The target is a bacterial AP-4-A phosphorylase, possibly a single domain of the enzyme. The site combines a largely hydrophobic helical surface with a neighboring strand whose backbone is available for hydrogen bonding.

Target sequence: MFENIMFRPWRIIYLQQEKETGCILCSIAKSENDAKNLVLMRSKYCLIMLNRYPYNIGHLMVVPYQHLSNMGDLQEGEMIDIIKTVILSIDNLKAVFNPQGFNLGVNIGKAAGVGIDNHIHFHIVPRWEGDTNFMPVISDIRVLGEALEDTFRRLKGVFL

Starting sequence of the 63-residue minibinder: MKEKMKEFVKIFIRLYKEAGNKKTYLNILINDEKGSVPITIPYEKEELTKEDVEKLLEEVENQ

A model of the two together, with the target as the first chain:
Amino acid sequence: MFENIMFRPWRIIYLQQEKETGCILCSIAKSENDAKNLVLMRSKYCLIMLNRYPYNIGHLMVVPYQHLSNMGDLQEGEMIDIIKTVILSIDNLKAVFNPQGFNLGVNIGKAAGVGIDNHIHFHIVPRWEGDTNFMPVISDIRVLGEALEDTFRRLKGVFL
Amino acid sequence: MKEKMKEFVKIFIRLYKEAGNKKTYLNILINDEKGSVPITIPYEKEELTKEDVEKLLEEVENQ
Repeated sequence: MFENIMFRPWRIIYLQQEKETGCILCSIAKSENDAKNLVLMRSKYCLIMLNRYPYNIGHLMVVPYQHLSNMGDLQEGEMIDIIKTVILSIDNLKAVFNPQGFNLGVNIGKAAGVGIDNHIHFHIVPRWEGDTNFMPVISDIRVLGEALEDTFRRLKGVFL
Repeated sequence: MKEKMKEFVKIFIRLYKEAGNKKTYLNILINDEKGSVPITIPYEKEELTKEDVEKLLEEVENQ
């Protein structure tokens, strides 16, 4: 039952940014500073960015530019562009990290998620055999910050 | 609502097949408060065949 409290301080940073600017994903979509926001590539209807609070190394998000809360509101062109961007991301993550597989999902958990609500986004989580629910909390803490910049540089090179 | 999620997963499967030979485990879960559409592409597959795609599409439709 007791969850690791050390994961929660990093989520506070996201919540503070959202309160100051409204939807943080909309702000990132309109921003001119892709490197600061960890944006790896911009496609026609969506962008791909590194998740600042990853469960596994190389955790990416595909974020539609349009602020929509429901998958049903995506138009076909947006949906196809998102899917092609996810597939591209899988290929690039295989090239950089050589994972054995991926979890792909949509984070629609509103109050329970504590994440970015009301702006649909797609998660791409690289997986290795034996990694499920066993990642040490201490090693997760040490990955944050400096590891993110290295991860961003490695991935940016394969996205362009 | 759930039909749009199925549509998304079906399009994904077709485009993933078109993208070529990939030996990768995929666990796809598209969900909201009303339901989910889970699909797993097994790791042992070197390449999805047309028959594999047809079975996956049927699995999605039957959810």

All structures and binding outcomes here come from computation, not experiment. The binder's first helix lies against target M71 and the helix that runs through M79 to I87, while its first strand pairs with the target strand around F102 and L104. Substitutions are always in the binder, and each trial is made from and compared with the running best, initially the starting design.

The first trial, F8H with N27Q, is predicted to bind far worse. Binder F8, on the first helix, sits among target M71, M79, I82, I83 and F122, and binder N27 makes backbone hydrogen bonds to target F102 and L104. The variant has no reliable bound position. Polar histidine probably suits the hydrophobic pocket poorly, though the two effects cannot be separated.

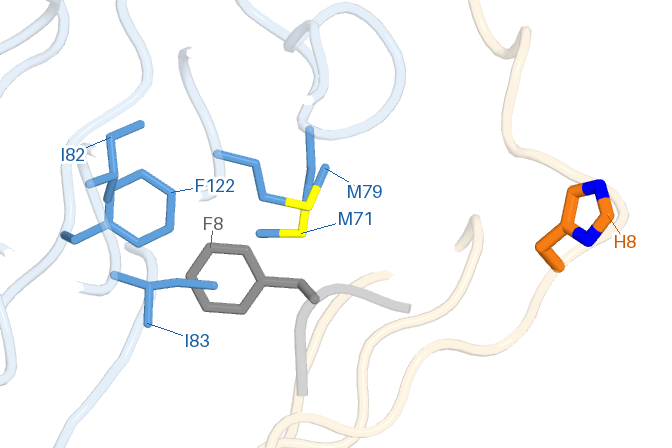
F8H, overlaid on the earlier pose near target M71, M79, I82, I83 and F122, with the old side chain gray, the new one orange and target residues blue. In every panel, a dashed line is a polar contact in that particular model; the text follows the consensus of the predictions, so the two can differ.

With F8L alone, computed binding drops sharply, and again the binder cannot be placed with confidence. Leucine is hydrophobic but smaller than phenylalanine and lacks its flat ring, so the pocket seems to require size and shape as well as nonpolar character.

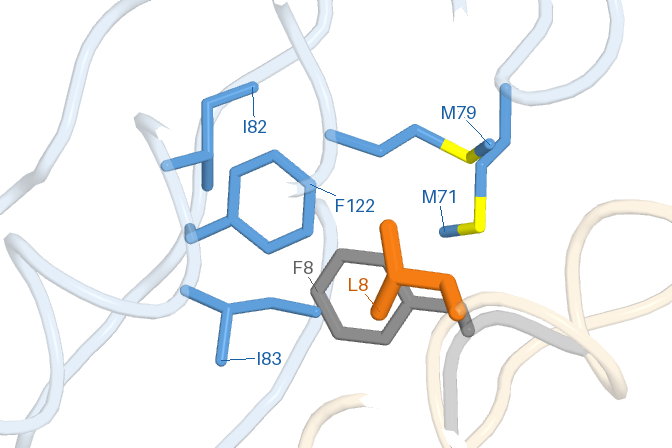
F8L beside target M71, M79, I82, I83 and F122.

The pairing of F8Q and I28M is computed to be strongly unfavorable. Binder I28, on the first strand, originally touches target L104, but the variant's contacts are uncertain. Methionine stays nonpolar, making the amide in the F8 pocket the likelier problem.

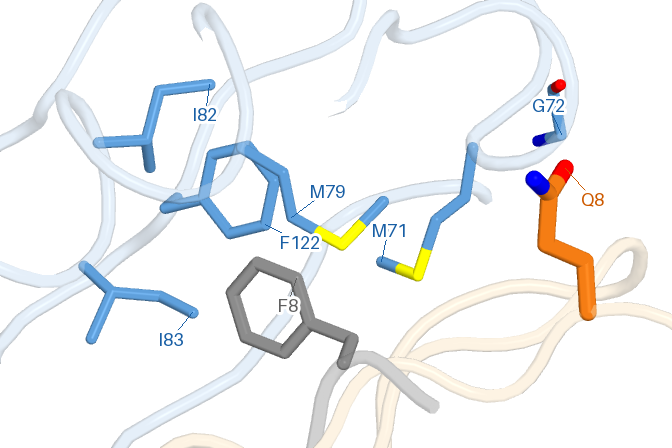
F8Q on the earlier pose, near target M71, M79, I83 and F122.

D32F is predicted to diminish binding greatly. Binder D32 ends the first strand against target I108, and with phenylalanine no convincing complex emerges. A ring might seem a natural partner for isoleucine, and the contacts do not explain the loss.

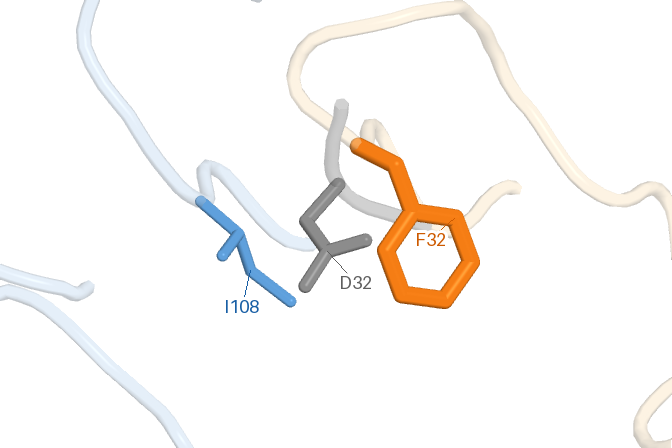
D32F next to target I108.

Predicted binding is reduced by K23M with L26F. Binder loop position 23 has no lasting target contact either way. On the strand, F26 keeps leucine's contacts with target F102 and L104 and reaches I90, and binder K4 gains target M79. However, binder F12 loses target V86, and binder I30 loses target M71 and V106. The larger ring may disturb the surrounding fit.

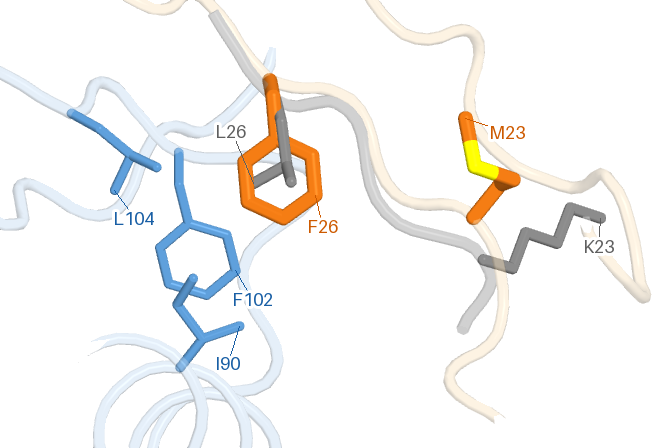
L26F and K23M, with target I90, F102 and L104.

M1F combined with Y43E is predicted to bind worse. Binder M1 only grazes target N70, and loop residue Y43 rests against target Q100; neither replacement holds a contact. Binder D32 also parts from target I108. Losing tyrosine's broad surface may contribute.

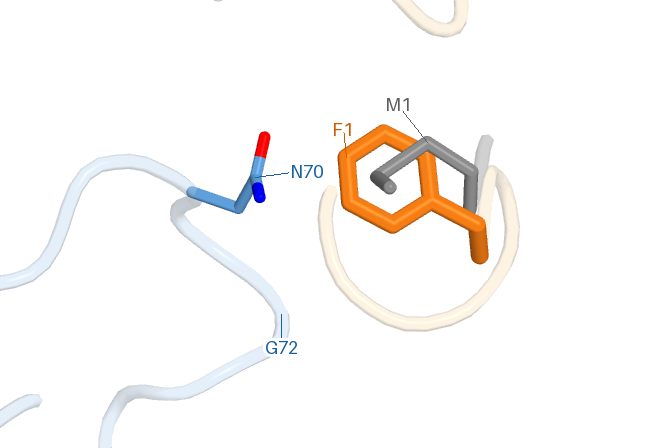
M1F near target N70 and G72.

F8E with Y43D sends computed binding far down. The pocket contacts of binder F8 and the contact of Y43 with target Q100 give way to an uncertain arrangement. Burying a carboxylate among nonpolar side chains would be costly.

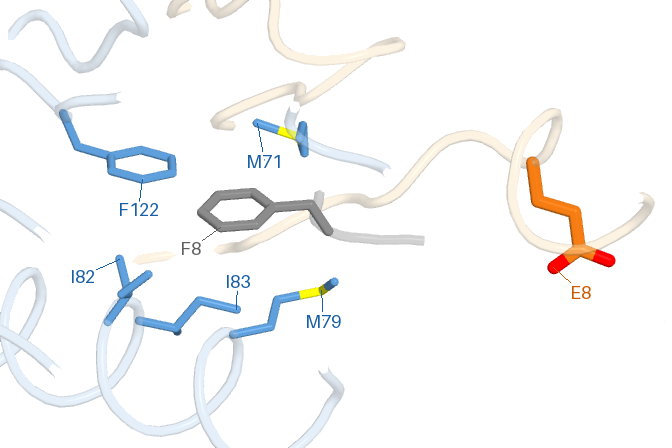
F8E on the earlier pose, near target M71, M79, I83 and F122.

For F8N with L29N, predicted binding is greatly reduced, and no dependable placement is found. Binder L29 originally hydrogen-bonds to target L104 through its backbone. Asparagine could do likewise, but it favors strands less, and at position 8 it is small and polar.

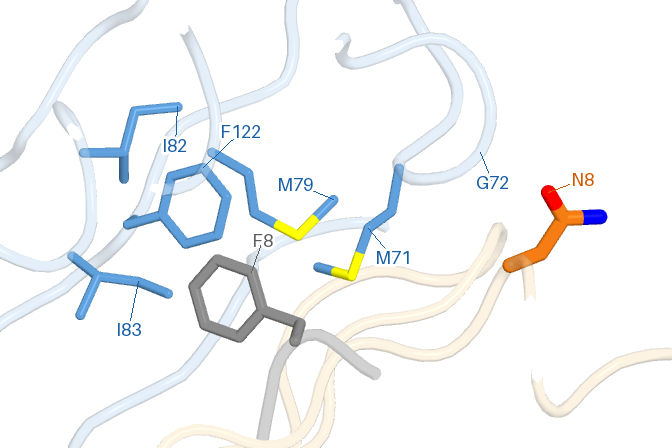
F8N on the earlier pose, near target M71, M79, I83 and F122.

M1Q with I28W leaves predicted binding essentially unchanged. Binder Q1 gives up the faint touch on target N70, while W28 extends from target L104 to V86 and F122. Binder M5 gains target V106, and binder N31 hydrogen-bonds to target V106 and N107. Meanwhile binder F12 loses target V86 and binder I30 loses target M71. Gains and losses appear to cancel, so the running best stays.

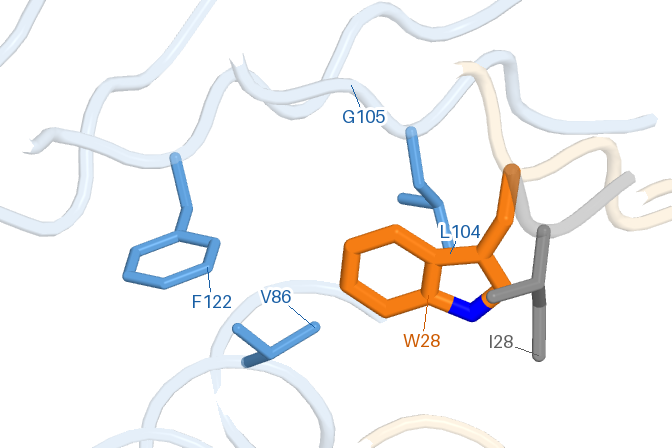
I28W among target V86, L104, G105 and F122.

Together, I28K and L29A are computed to be highly unfavorable. Both original residues engage target L104, and the variant has no trustworthy bound position. Lysine brings charge to a hydrophobic contact, and alanine may weaken the strand; either could be responsible.

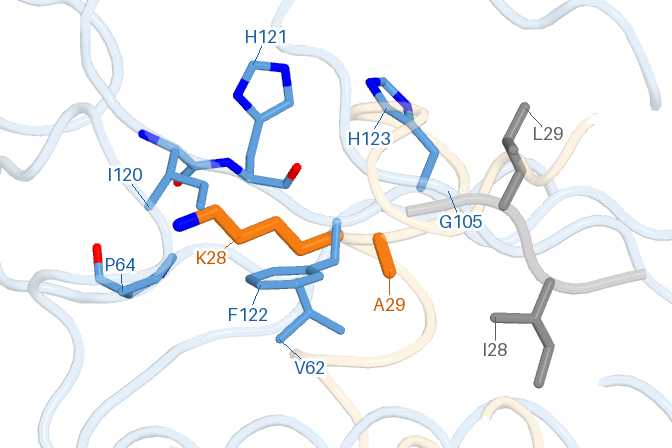
L29A and I28K on the earlier pose, near target G105, H121, F122 and H123.

Computed binding goes down with I11V and L26N. Binder V11, on the helix, still meets target I83. Where binder L26 lay against target F102 and L104, asparagine merely brushes G101, F102 and R127. Binder E7 gains target M79, but binder F12 loses target V86. Weaker hydrophobic packing at position 26 is a plausible cause.

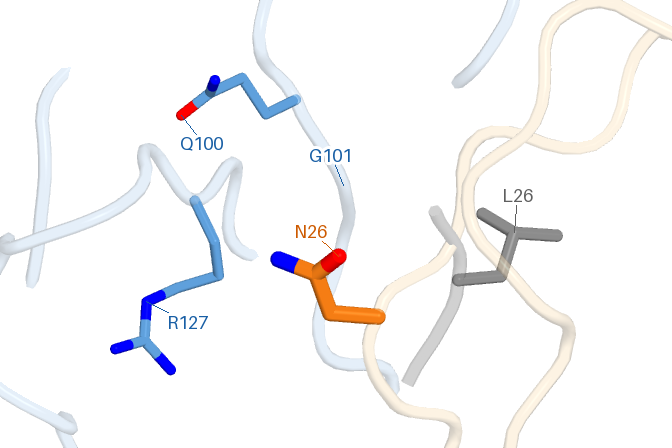
L26N near target Q100, G101 and R127, with the old binder overlaid on the new pose.

K4R with F8E is predicted to bind much worse. Binder K4 originally lies against target G72, but the variant's contacts cannot be established. Arginine preserves the positive charge, so suspicion falls mainly on glutamate in the hydrophobic pocket.

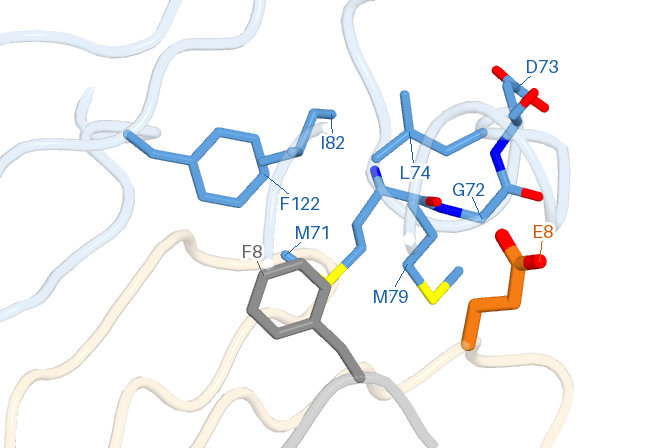
F8E on the earlier pose, near target M71, M79, I82 and F122.

I11L with Y25K is predicted to boost binding. Binder L11 maintains the contact with target I83. On the strand, K25 keeps tyrosine's backbone bond to target F102, though it loses the bond to Q100 and the contact with G101. Elsewhere, binder L15 reaches target I80, binder L26 reaches target I90, and binder N27 hydrogen-bonds to target N103. Helix and strand may settle more snugly, though neither substitution can be credited alone. This becomes the running best.

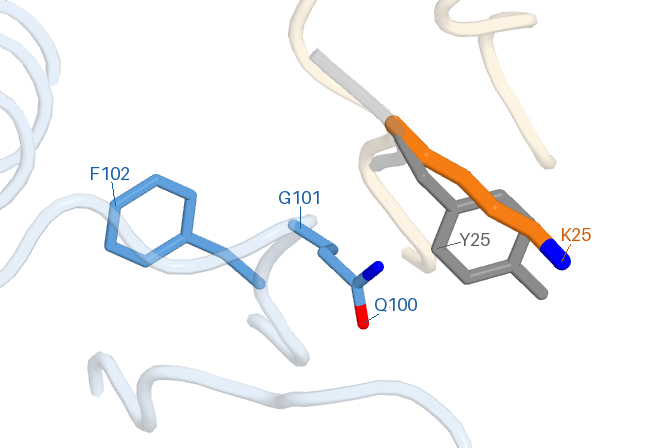
Y25K alongside target Q100, G101 and F102.

Adding N31Q and V37L improves predicted binding. Binder N31 scarcely reached target V106, whereas Q31 makes backbone hydrogen bonds with V106 and I108 and lies against N107, extending the strand pairing. Position 37, on the binder's second strand, has no steady target contact before or after, but could help indirectly. Both substitutions are carried forward.

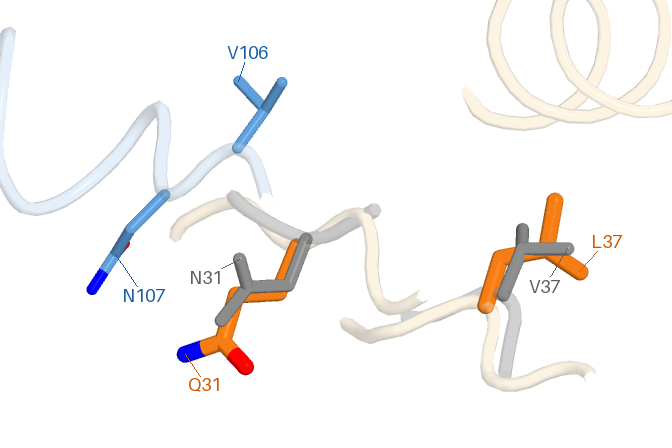
N31Q and V37L, with target V106 and N107.

Q31W with E33G is computed to be unfavorable. Binder W31 retains the backbone bonds but loses the contact with target N107. Binder loop position 33 trades a marginal touch on target G109 for one on I108. Glutamine may suit the polar N107 better, and glycine may loosen the loop.

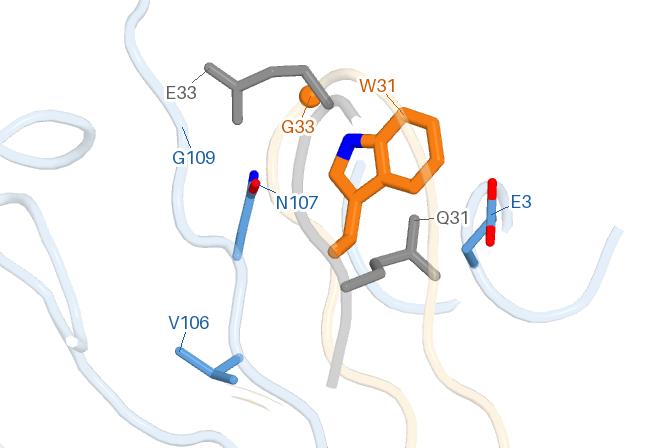
Q31W and E33G, with target V106, N107 and G109.

The combination of L11R and Q31V is predicted to diminish binding. Binder R11 still touches target I83 and adds a salt bridge to target E76. Binder V31, like tryptophan, keeps the backbone bonds but loses target N107. That shared loss suggests the glutamine side chain matters, although arginine may carry its own cost.

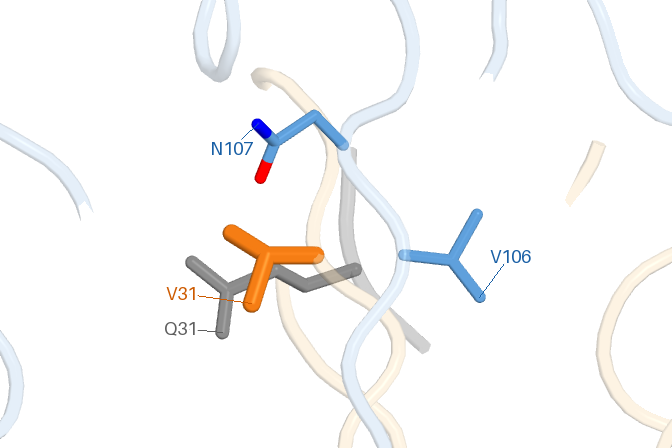
Q31V beside target V106 and N107.

With K45E, computed binding goes up. This binder loop position has no persistent target contact with either residue. Elsewhere, binder K22 gains target D91, while binder T24 loses its hydrogen bond to target K94. The charge reversal may act indirectly, but the contacts offer no clear explanation. K45E joins the running best.

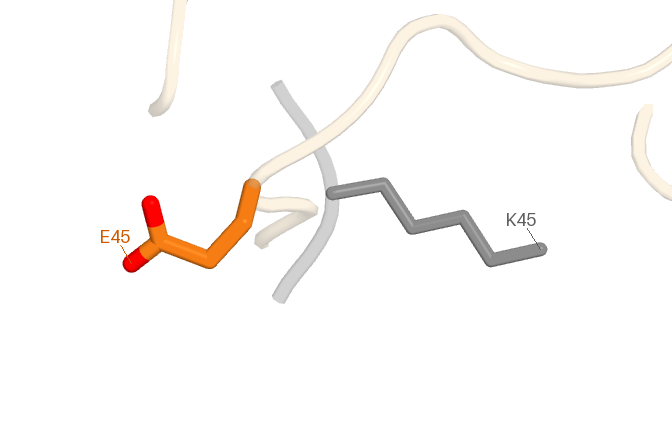
K45E, with no target residue close enough to be drawn.

F8N with N27I is computed to be strongly unfavorable. Binder N8 touches target M71 and M79 but no longer I82, I83 or F122. Binder I27 preserves the backbone pairing but loses asparagine's hydrogen bond and packing with target N103. Binder F12, L15 and T24 also lose contacts with target I87, I80 and K94, respectively. An underfilled pocket and a lost polar partner probably both contribute.

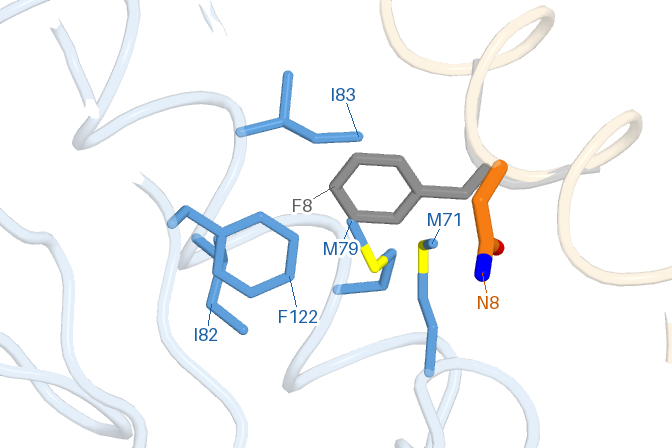
F8N beside target M71, M79, I82, I83 and F122.

The best design overall carries I11L, Y25K, N31Q, V37L and K45E. It is predicted to bind far better than the starting design, with a confidently modelled interface.

Final sequence: MKEKMKEFVKLFIRLYKEAGNKKTKLNILIQDEKGSLPITIPYEEEELTKEDVEKLLEEVENQ

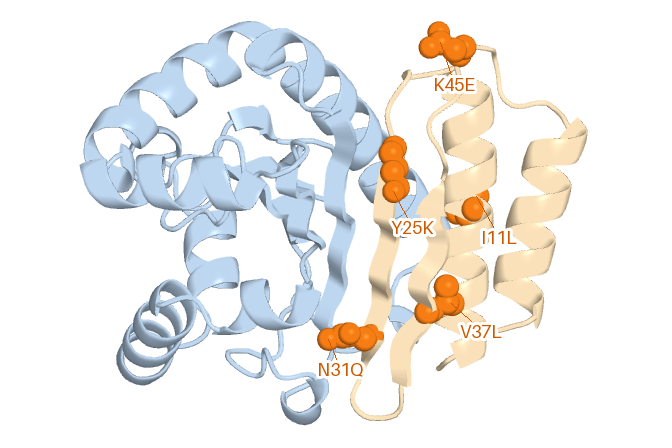
The final complex, with the target pale blue, the binder pale orange and side chains that differ from the start as orange spheres.

For this target, the predictions favor a hydrophobic helix face beside a paired strand. The clearest preference is phenylalanine at binder position 8, filling the pocket of target M71, M79, I82, I83 and F122. Every variant replacing it is predicted to bind far worse, even with leucine as the sole change. Binder L11, F12, L15 and Y16 continue the packing across target I80, I83, V86 and I87.

Along the binder strand, the predictions favor backbone pairing from target F102 to I108, with nonpolar side chains at binder positions 26, 28 and 30. Leucine appears to suit position 26, while 28 has room for tryptophan without evident gain. Amides fit between them, with binder N27 meeting target N103 and binder Q31 meeting target N107, although these preferences come from paired substitutions. At the edge, binder K22 forms a salt bridge with target D91.

The predictions argue against smaller or polar residues at binder position 8, phenylalanine in place of D32, and probably charge at position 28. They also caution that an added contact or salt bridge need not help when existing packing is lost elsewhere.